# Nanobody mutations at the PemK interface

The target is the growth inhibitor PemK from Arcobacteraceae.

Target sequence: MNILQYNIYTFNSENSEEMIYAVVLSPNEMNEVLKTVIVAPLCNQCDITPTTFLIDDITRVRLDQITTIEKINVDNYIAKINDSQIQKIKNTLDEMLIK

Starting nanobody, numbered sequentially along the chain: QVQLQESGGGLVQAGGSLRLSCATSTHISSLKNVAWFRQAPGKEREFVAVLINILSLTDYANSVKNRFTISRDNAKNTVYLQMNSLKPEDTAVYYCAARDYYPRSYSEETFKNWGQGTQVTVSS

This is the structural model for those sequences.
């Protein structure tokens, strides 16, 4: 499967029947070469914080929970987030990690 | 424990439409999936449609795709099943079910909370 930055996929969990919904943050050059991708998980019940925010009326992205997942665990493509959502993620990552 | 109550069932002519409602005792956004199942006389209960409460994703059994639409109203804590182009084979008791995790399958055993069901009868 071709795994693309700022797209949302489901991932298998090794020790659970629960699927992980996550947005891919790693650039496509990494996604093509490495065995892993860097993702931020999505949730519908987690607390809003400066690093966890809504991307629609119910879905939150958890940028404080960025993690690496092996590409073999990717299940399905779900959606691509829009430019406004991408920009908010970028701004937040800038504040968290760069600035 | 989440309580689910279906309503909106009834008798309808083939080709007609009906909207089922599933009222939930908690905020819909606190449930991870809300689904509709149905059981016709003498048959096993089968999956119909699911609302996945992340990105408002939906999925449907092949037999109902493009005829049925699942949706939600967060203010009313209600999930709907809009059923269009009804056929006699859609005759069944329709059940609302909920679960609090995201498993890979839509098997009925993965759903922990169930309503009592509402009868839909489609006459030819």
């Amino acid at each position: 499967m071709n795994i693309l930055q700022y797209n949302i996929y489901t991932f298998n969990s090794e020790n659970s029947e629960e699927m992980i919904y996550a947005v891919v943050l790693s650039p496509n050059e990494m996604n093509e070469v490495l065995k892993t991708v860097i993702v931020a998980p999505l949730c519908n019940q987690c607390d809003i914080t400066p690093t966890t925010f809504l991307i629609d009326d119910i879905t939150r992205v958890r940028l404080d929970q960025i993690t690496t997942i092996e590409k073999i665990n990717v299940d399905n493509y779900i959606a691509k987030i829009n430019d406004s959502q991408i920009q908010k993620i970028k701004n937040t990552l800038d504040e968290m990690l760069i600035k | 424990q989440v309580q689910l109550q279906e309503s909106g069932g009834g008798l309808v002519q083939a080709g007609g439409s009906l909207r089922l409602s599933c009222a939930t005792s908690t905020h819909i956004s606190s449930l991870k999936n809300v689904a509709w199942f149905r059981q016709a006389p003498g048959k096993e209960r089968e999956f119909v449609a699911v609302l996945i409460n992340i990105l408002s994703l939906t999925d449907y059994a092949n037999s109902v795709k493009n005829r049925f639409t699942i949706s939600r109203d967060n203010a009313k804590n209600t999930v709907y099943l809009q059923m269009n182009s009804l056929k006699p084979e859609d005759t069944a008791v329709y059940y609302c079910a909920a679960r609090d995790y995201y498993p890979r399958s839509y098997s009925e055993e993965t759903f922990k909370n169930w309503g009592q069901g509402t009868q839909v009868t489609v006459s030819s």

All structures and changes in binding described here are computational predictions, and none has been checked by experiment.

## Contacts across the three CDR loops

The first variant combines the binder mutations Ser30→Ala and Leu57→Phe. Ser30, in CDR1, hydrogen bonds through its backbone to target Gln45, while Leu57, in CDR2, rests against target Ile78. The pair ranks far worse than the starting design, which remains the current lead. No reliable binding arrangement emerges, and neither mutation can be blamed individually.

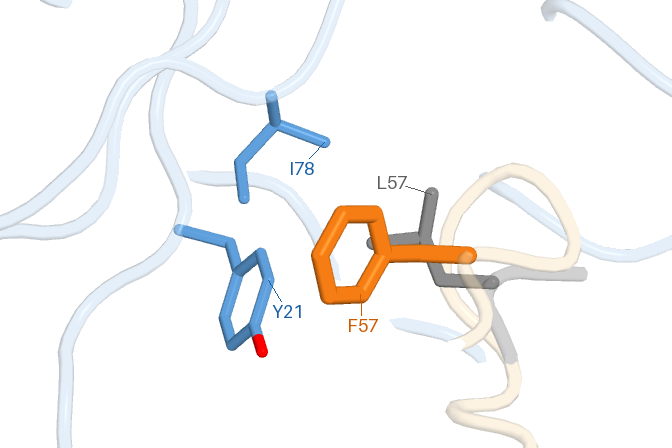
Leu57→Phe near target Tyr21 and Ile78, with the old side chain gray, the new one orange and target residues blue. Throughout, dashed lines are the polar contacts of just the one model drawn; the discussion ignores those that don't recur across predictions.

Leu57→Asn is next paired with Pro103→Ser, replacing the leucine against target Ile78 and a CDR3 proline that grazes target Glu17, Glu18 and Met19. The combination is predicted to be tolerated, without displacing the lead. Asn57 only brushes target Tyr21 and Ile78, Ser103 hydrogen bonds to the backbone of target Glu17, and binder Lys32 loses its salt bridge to target Glu18. These gains and losses may offset one another.

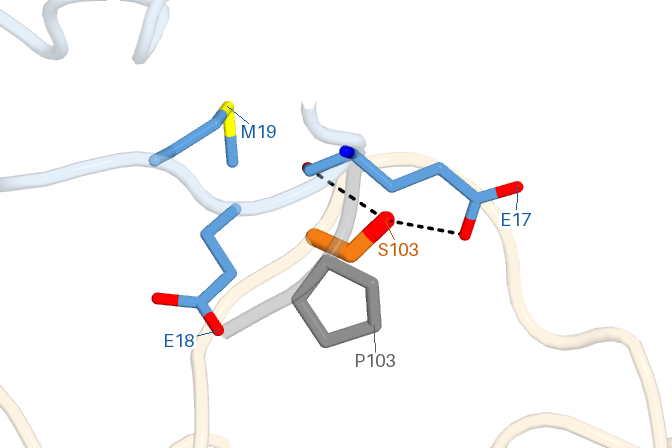
Pro103→Ser beside target Glu17, Glu18 and Met19.

Asn53→Val alters a CDR2 residue that lies against target Ile58 and forms a backbone hydrogen bond to target Asn44. Predicted affinity is essentially unchanged, and the lead stands. Valine keeps the packing but not the hydrogen bond, perhaps compensating with a nonpolar surface that suits isoleucine.

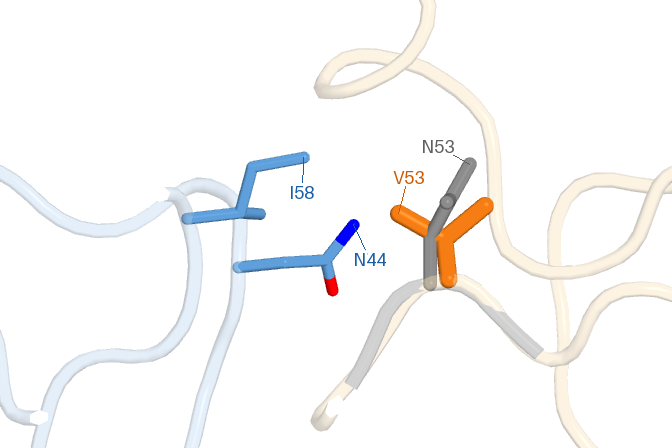
Asn53→Val with target Asn44 and Ile58.

Ser29→Gly removes the side chain of a CDR1 residue whose backbone bonds to target Asn44. This variant ranks level with the lead and is set aside. The backbone bond survives, suggesting that the serine hydroxyl is dispensable, and binder framework residue Asn74 gains a hydrogen bond to target Asp57.

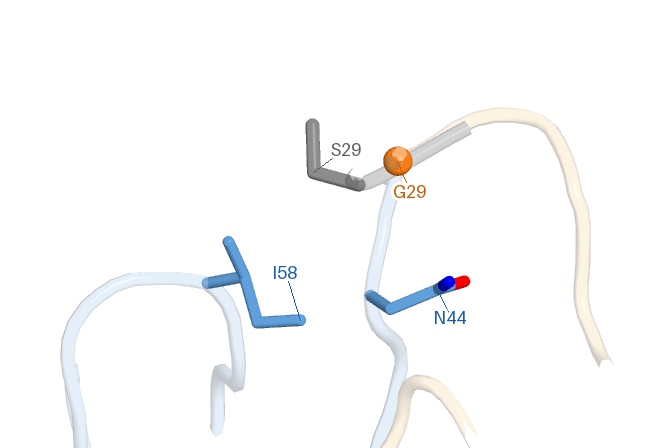
Ser29→Gly with target Asn44 and Ile58.

In CDR3, Tyr101→Asn replaces a ring that lies against target Glu18. The mutation is predicted to be tolerated but is not retained. Asparagine still contacts that glutamate, so the ring seems unnecessary. Binder Tyr102 gains a backbone hydrogen bond to target Glu18, while the Lys32 salt bridge and the contact between binder Leu55 and target Leu42 disappear.

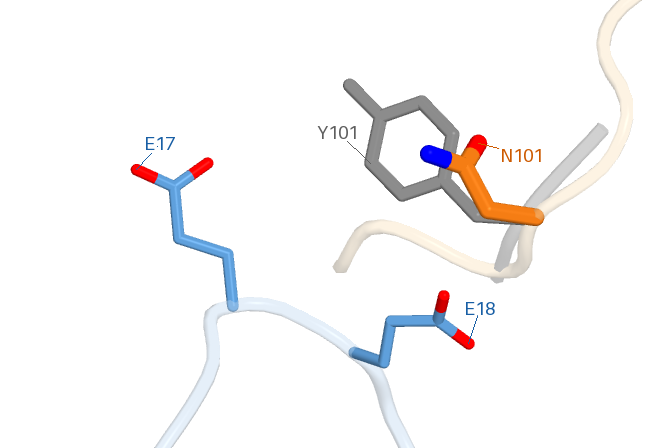
Tyr101→Asn beside target Glu17 and Glu18.

Arg104→Tyr changes a CDR3 residue that forms a salt bridge with target Asp75, hydrogen bonds to target Asn12 and lies along target Met19. Predicted affinity decreases sharply, so arginine stays. The complex can no longer be modelled with confidence. Tyrosine lacks both the charge and the flexible reach of arginine, which probably allow one side chain to serve all these partners.

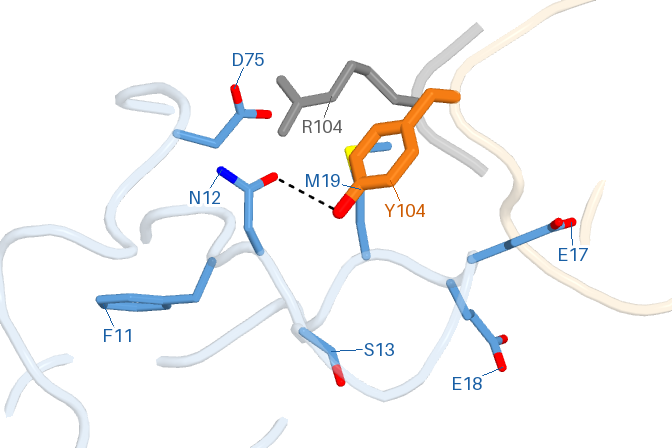
Arg104→Tyr among target Phe11, Asn12, Ser13, Glu17, Glu18, Met19 and Asp75.

## The region around target Asn44 and Ile58

Ser29→Thr adds a methyl group to the CDR1 serine that bonds through its backbone to target Asn44. The variant ranks better and becomes the current lead. Threonine preserves the bond and also packs against target Ile58. The added nonpolar contact is a likely explanation, and neither serine nor glycine supplies it.

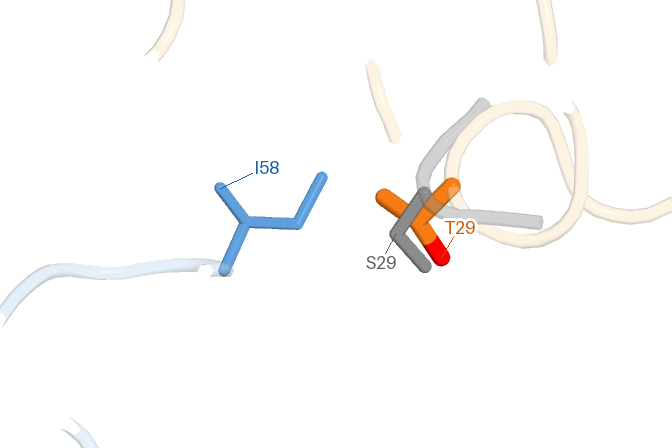
Ser29→Thr next to target Ile58.

Asn53→Leu and Asp100→Asn are then introduced together. Binder Asn53 contacts target Asn44 and Ile58, whereas Asp100, in CDR3, has no persistent partner on the target. The pair is predicted to be advantageous, and both mutations are carried forward. Leu53 keeps the backbone hydrogen bond and the packing, while Asn100 makes no stable contact in this model. Leucine may suit target Ile58 better, or removing a negative charge may help near an acidic target surface, but the two effects cannot be separated.

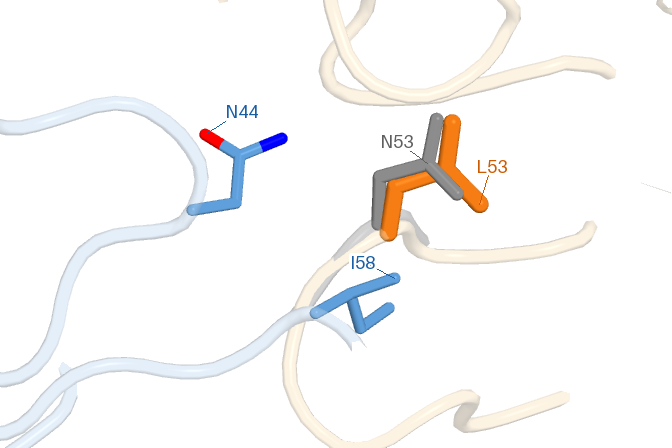
Asn53→Leu with target Asn44 and Ile58.

Leu31→His replaces a CDR1 residue that reaches target Asn44 through a backbone hydrogen bond. Predicted affinity hardly moves, and the lead keeps leucine. The bond persists, as is plausible for a main-chain interaction, although binder Lys32 loses its salt bridge and binder Leu55 its contact with target Leu42.

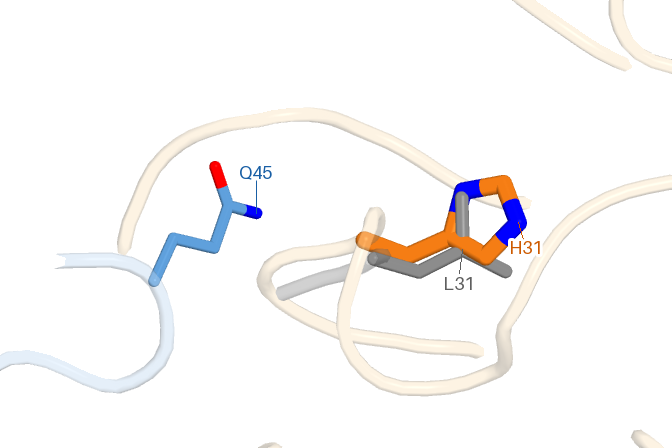
Leu31→His near target Gln45.

Leu53→His puts a polar ring in place of the binder leucine that packs on target Ile58 and bonds to target Asn44. It ranks worse and is dropped. Histidine lies against both target residues but loses the backbone hydrogen bond, while binder Asn74 gains one to target Asp57. Valine lost the same backbone bond without penalty, so the ring's shape or polarity may be the greater problem.

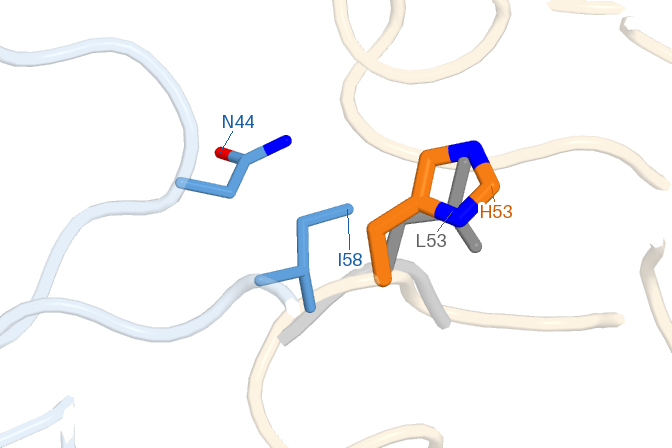
Leu53→His with target Asn44 and Ile58.

Thr29→Asp introduces a negative charge where the binder threonine packs against target Ile58. The mutation is predicted to be strongly damaging, and threonine is kept. Aspartate still touches that isoleucine and makes a backbone hydrogen bond to target Asn44, but binder Leu53 loses its own bond to that residue. A carboxylate is probably costly to shield from water against a nonpolar side chain, a cost that serine, glycine and threonine avoid.

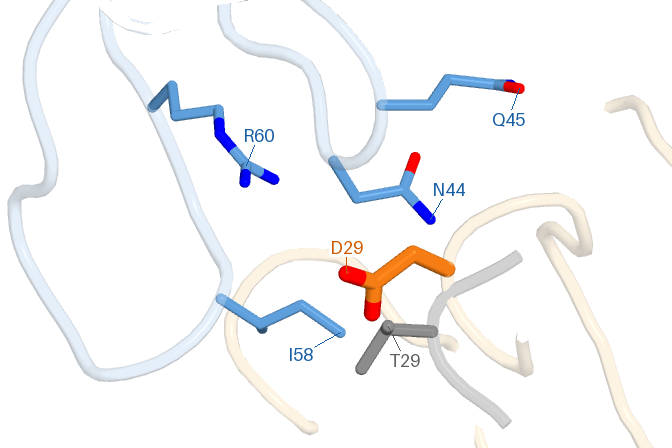
Thr29→Asp among target Asn44, Gln45, Ile58 and Arg60.

## CDR2 facing target Tyr21

Ile54→Phe enlarges a binder side chain nestled among target Tyr21, Leu42, Cys43 and Thr59. The variant ranks far below the lead and is discarded. It yields no dependable model of the complex. The site appears to be closely fitted to branched isoleucine, with little room for an aromatic ring.

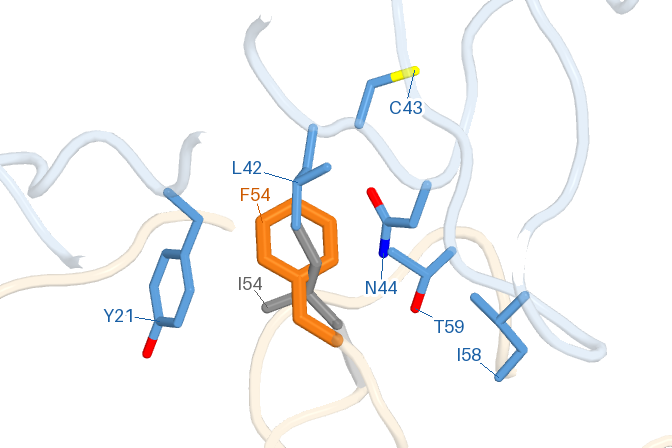
Ile54→Phe among target Tyr21, Leu42, Cys43, Asn44, Ile58 and Thr59.

Ile52→Glu changes a binder residue that makes only glancing contact with target Tyr21. Predicted affinity decreases steeply, leaving the lead unchanged. The binder has no well-defined placement, which the loss of so faint a contact does not explain. Isoleucine may support the shape of CDR2, or a charge may be unwelcome beside the hydrophobic patch.

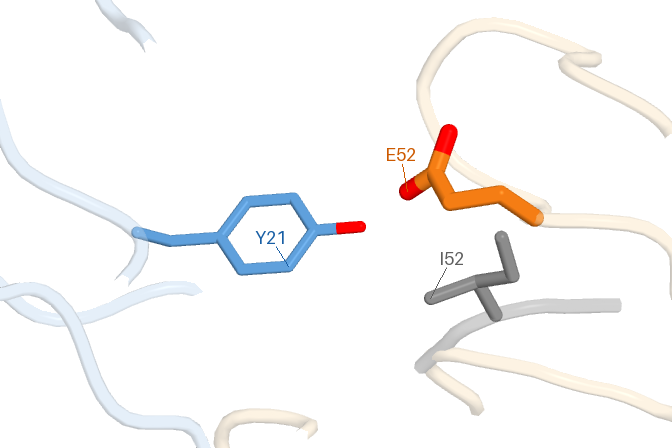
Ile52→Glu beside target Tyr21.

## Loop contacts with target residues 17–21 and 42–45

Pro103→Ile replaces the CDR3 proline, which lightly touches target Glu17 and Met19. This mutation is predicted to be advantageous and joins the lead. Isoleucine brushes the same residues and target Glu18. These contacts are too slight to account clearly for the gain, though releasing the proline's backbone constraint could help the loop settle.

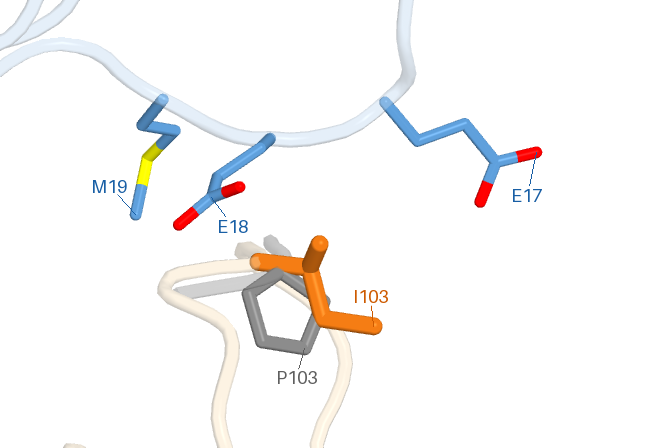
Pro103→Ile beside target Glu17, Glu18 and Met19.

Ile103→Ser then exchanges that loosely contacting binder side chain for a small polar one. The variant ranks about the same as the lead, which retains isoleucine. Serine again bonds to the backbone of target Glu17. The binder loses the Lys32 salt bridge, the Tyr102 backbone bond to target Glu18, and a hydrogen bond that Asn100 makes to target Gln45 in the lead. Hydrophobic bulk therefore seems inessential at this position.

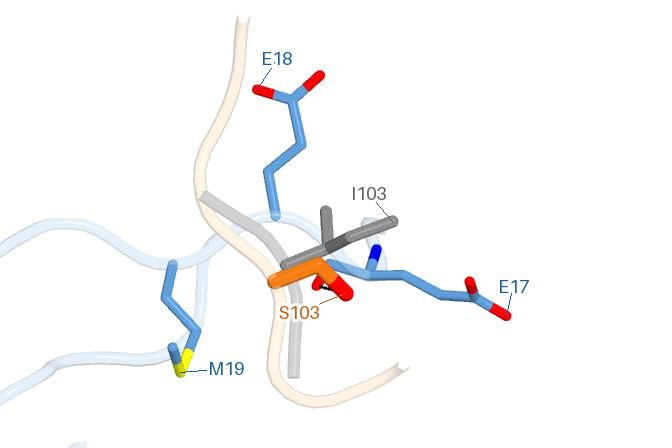
Ile103→Ser beside target Glu17, Glu18 and Met19.

Leu31→His is tested again, now in a binder carrying Ile103, with Leu31 still bonded through its backbone to target Asn44. Predicted affinity increases, and the variant becomes the current lead. Histidine retains that bond, and binder Thr29 gains a backbone hydrogen bond to target Gln45. The contacts lost in the earlier test survive here, suggesting that the effect of histidine depends on the rest of the binder.

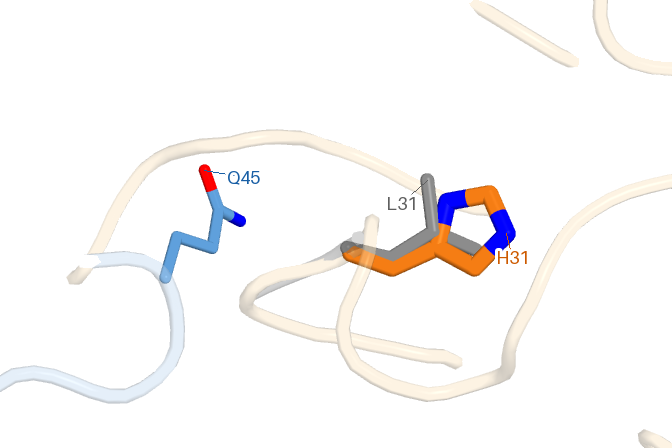
Leu31→His near target Gln45, in the binder carrying Ile103.

Ile54→Pro alters the CDR2 residue surrounded by target Tyr21, Leu42, Cys43 and Thr59. It is predicted to be severely damaging and is not adopted. The binder takes up a different orientation, in which proline packs only against target Tyr21. Proline probably underfills the site and constrains the loop. Together with the phenylalanine result, this suggests that the position needs a particular shape as well as nonpolar character.

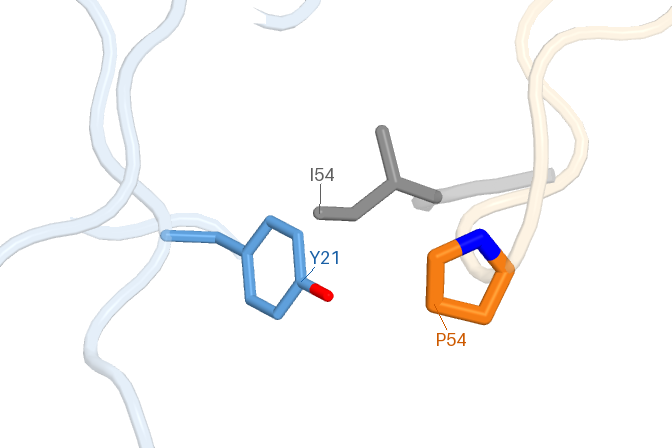
Ile54→Pro near target Tyr21, with the old binder superimposed on the new pose.

## The interface as a whole

The best design carries Ser29→Thr, Leu31→His, Asn53→Leu, Asp100→Asn and Pro103→Ile. It ranks far better than the starting nanobody, and its interface is predicted with confidence.

Final sequence: QVQLQESGGGLVQAGGSLRLSCATSTHITSHKNVAWFRQAPGKEREFVAVLILILSLTDYANSVKNRFTISRDNAKNTVYLQMNSLKPEDTAVYYCAARNYYIRSYSEETFKNWGQGTQVTVSS

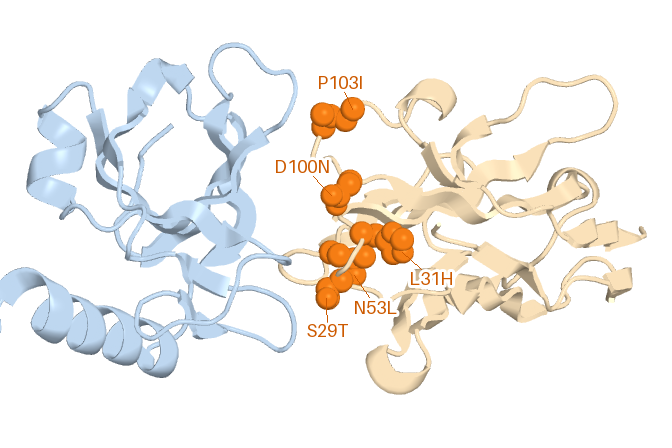
The final complex, with the target pale blue, the binder pale orange and side chains that differ from the start as orange spheres.

The predictions favor an aliphatic CDR2 against the nonpolar face of PemK. Binder Ile54 fits among target Tyr21, Leu42, Cys43 and Thr59, flanked by binder Leu55 on target Ile8, Leu42 and Thr59, and binder Leu57 on target Tyr21 and Ile78. Target Ile58 is best served by uncharged side chains with nonpolar surface, here binder Thr29 and Leu53.

Polar contacts surround this core. The backbone of binder residues 29–31 bonds to target Asn44 and Gln45, and binder Tyr102 pairs with the backbone of target Met19 while packing on target Tyr21. Binder Arg104 supplies a long, positive side chain for target Asp75, Asn12 and Met19. Binder Arg72, which was never mutated, forms a salt bridge with target Asp57. The bridge from binder Lys32 to target Glu18 appears less important, as several variants lose it without ranking worse.

The models leave room for variation at binder positions 101 and 103, and favor histidine at 31 only alongside Ile103. They argue against acidic residues at 29 or 52, histidine at 53, phenylalanine or proline at 54, tyrosine in place of Arg104, and the combination of Ala30 with Phe57.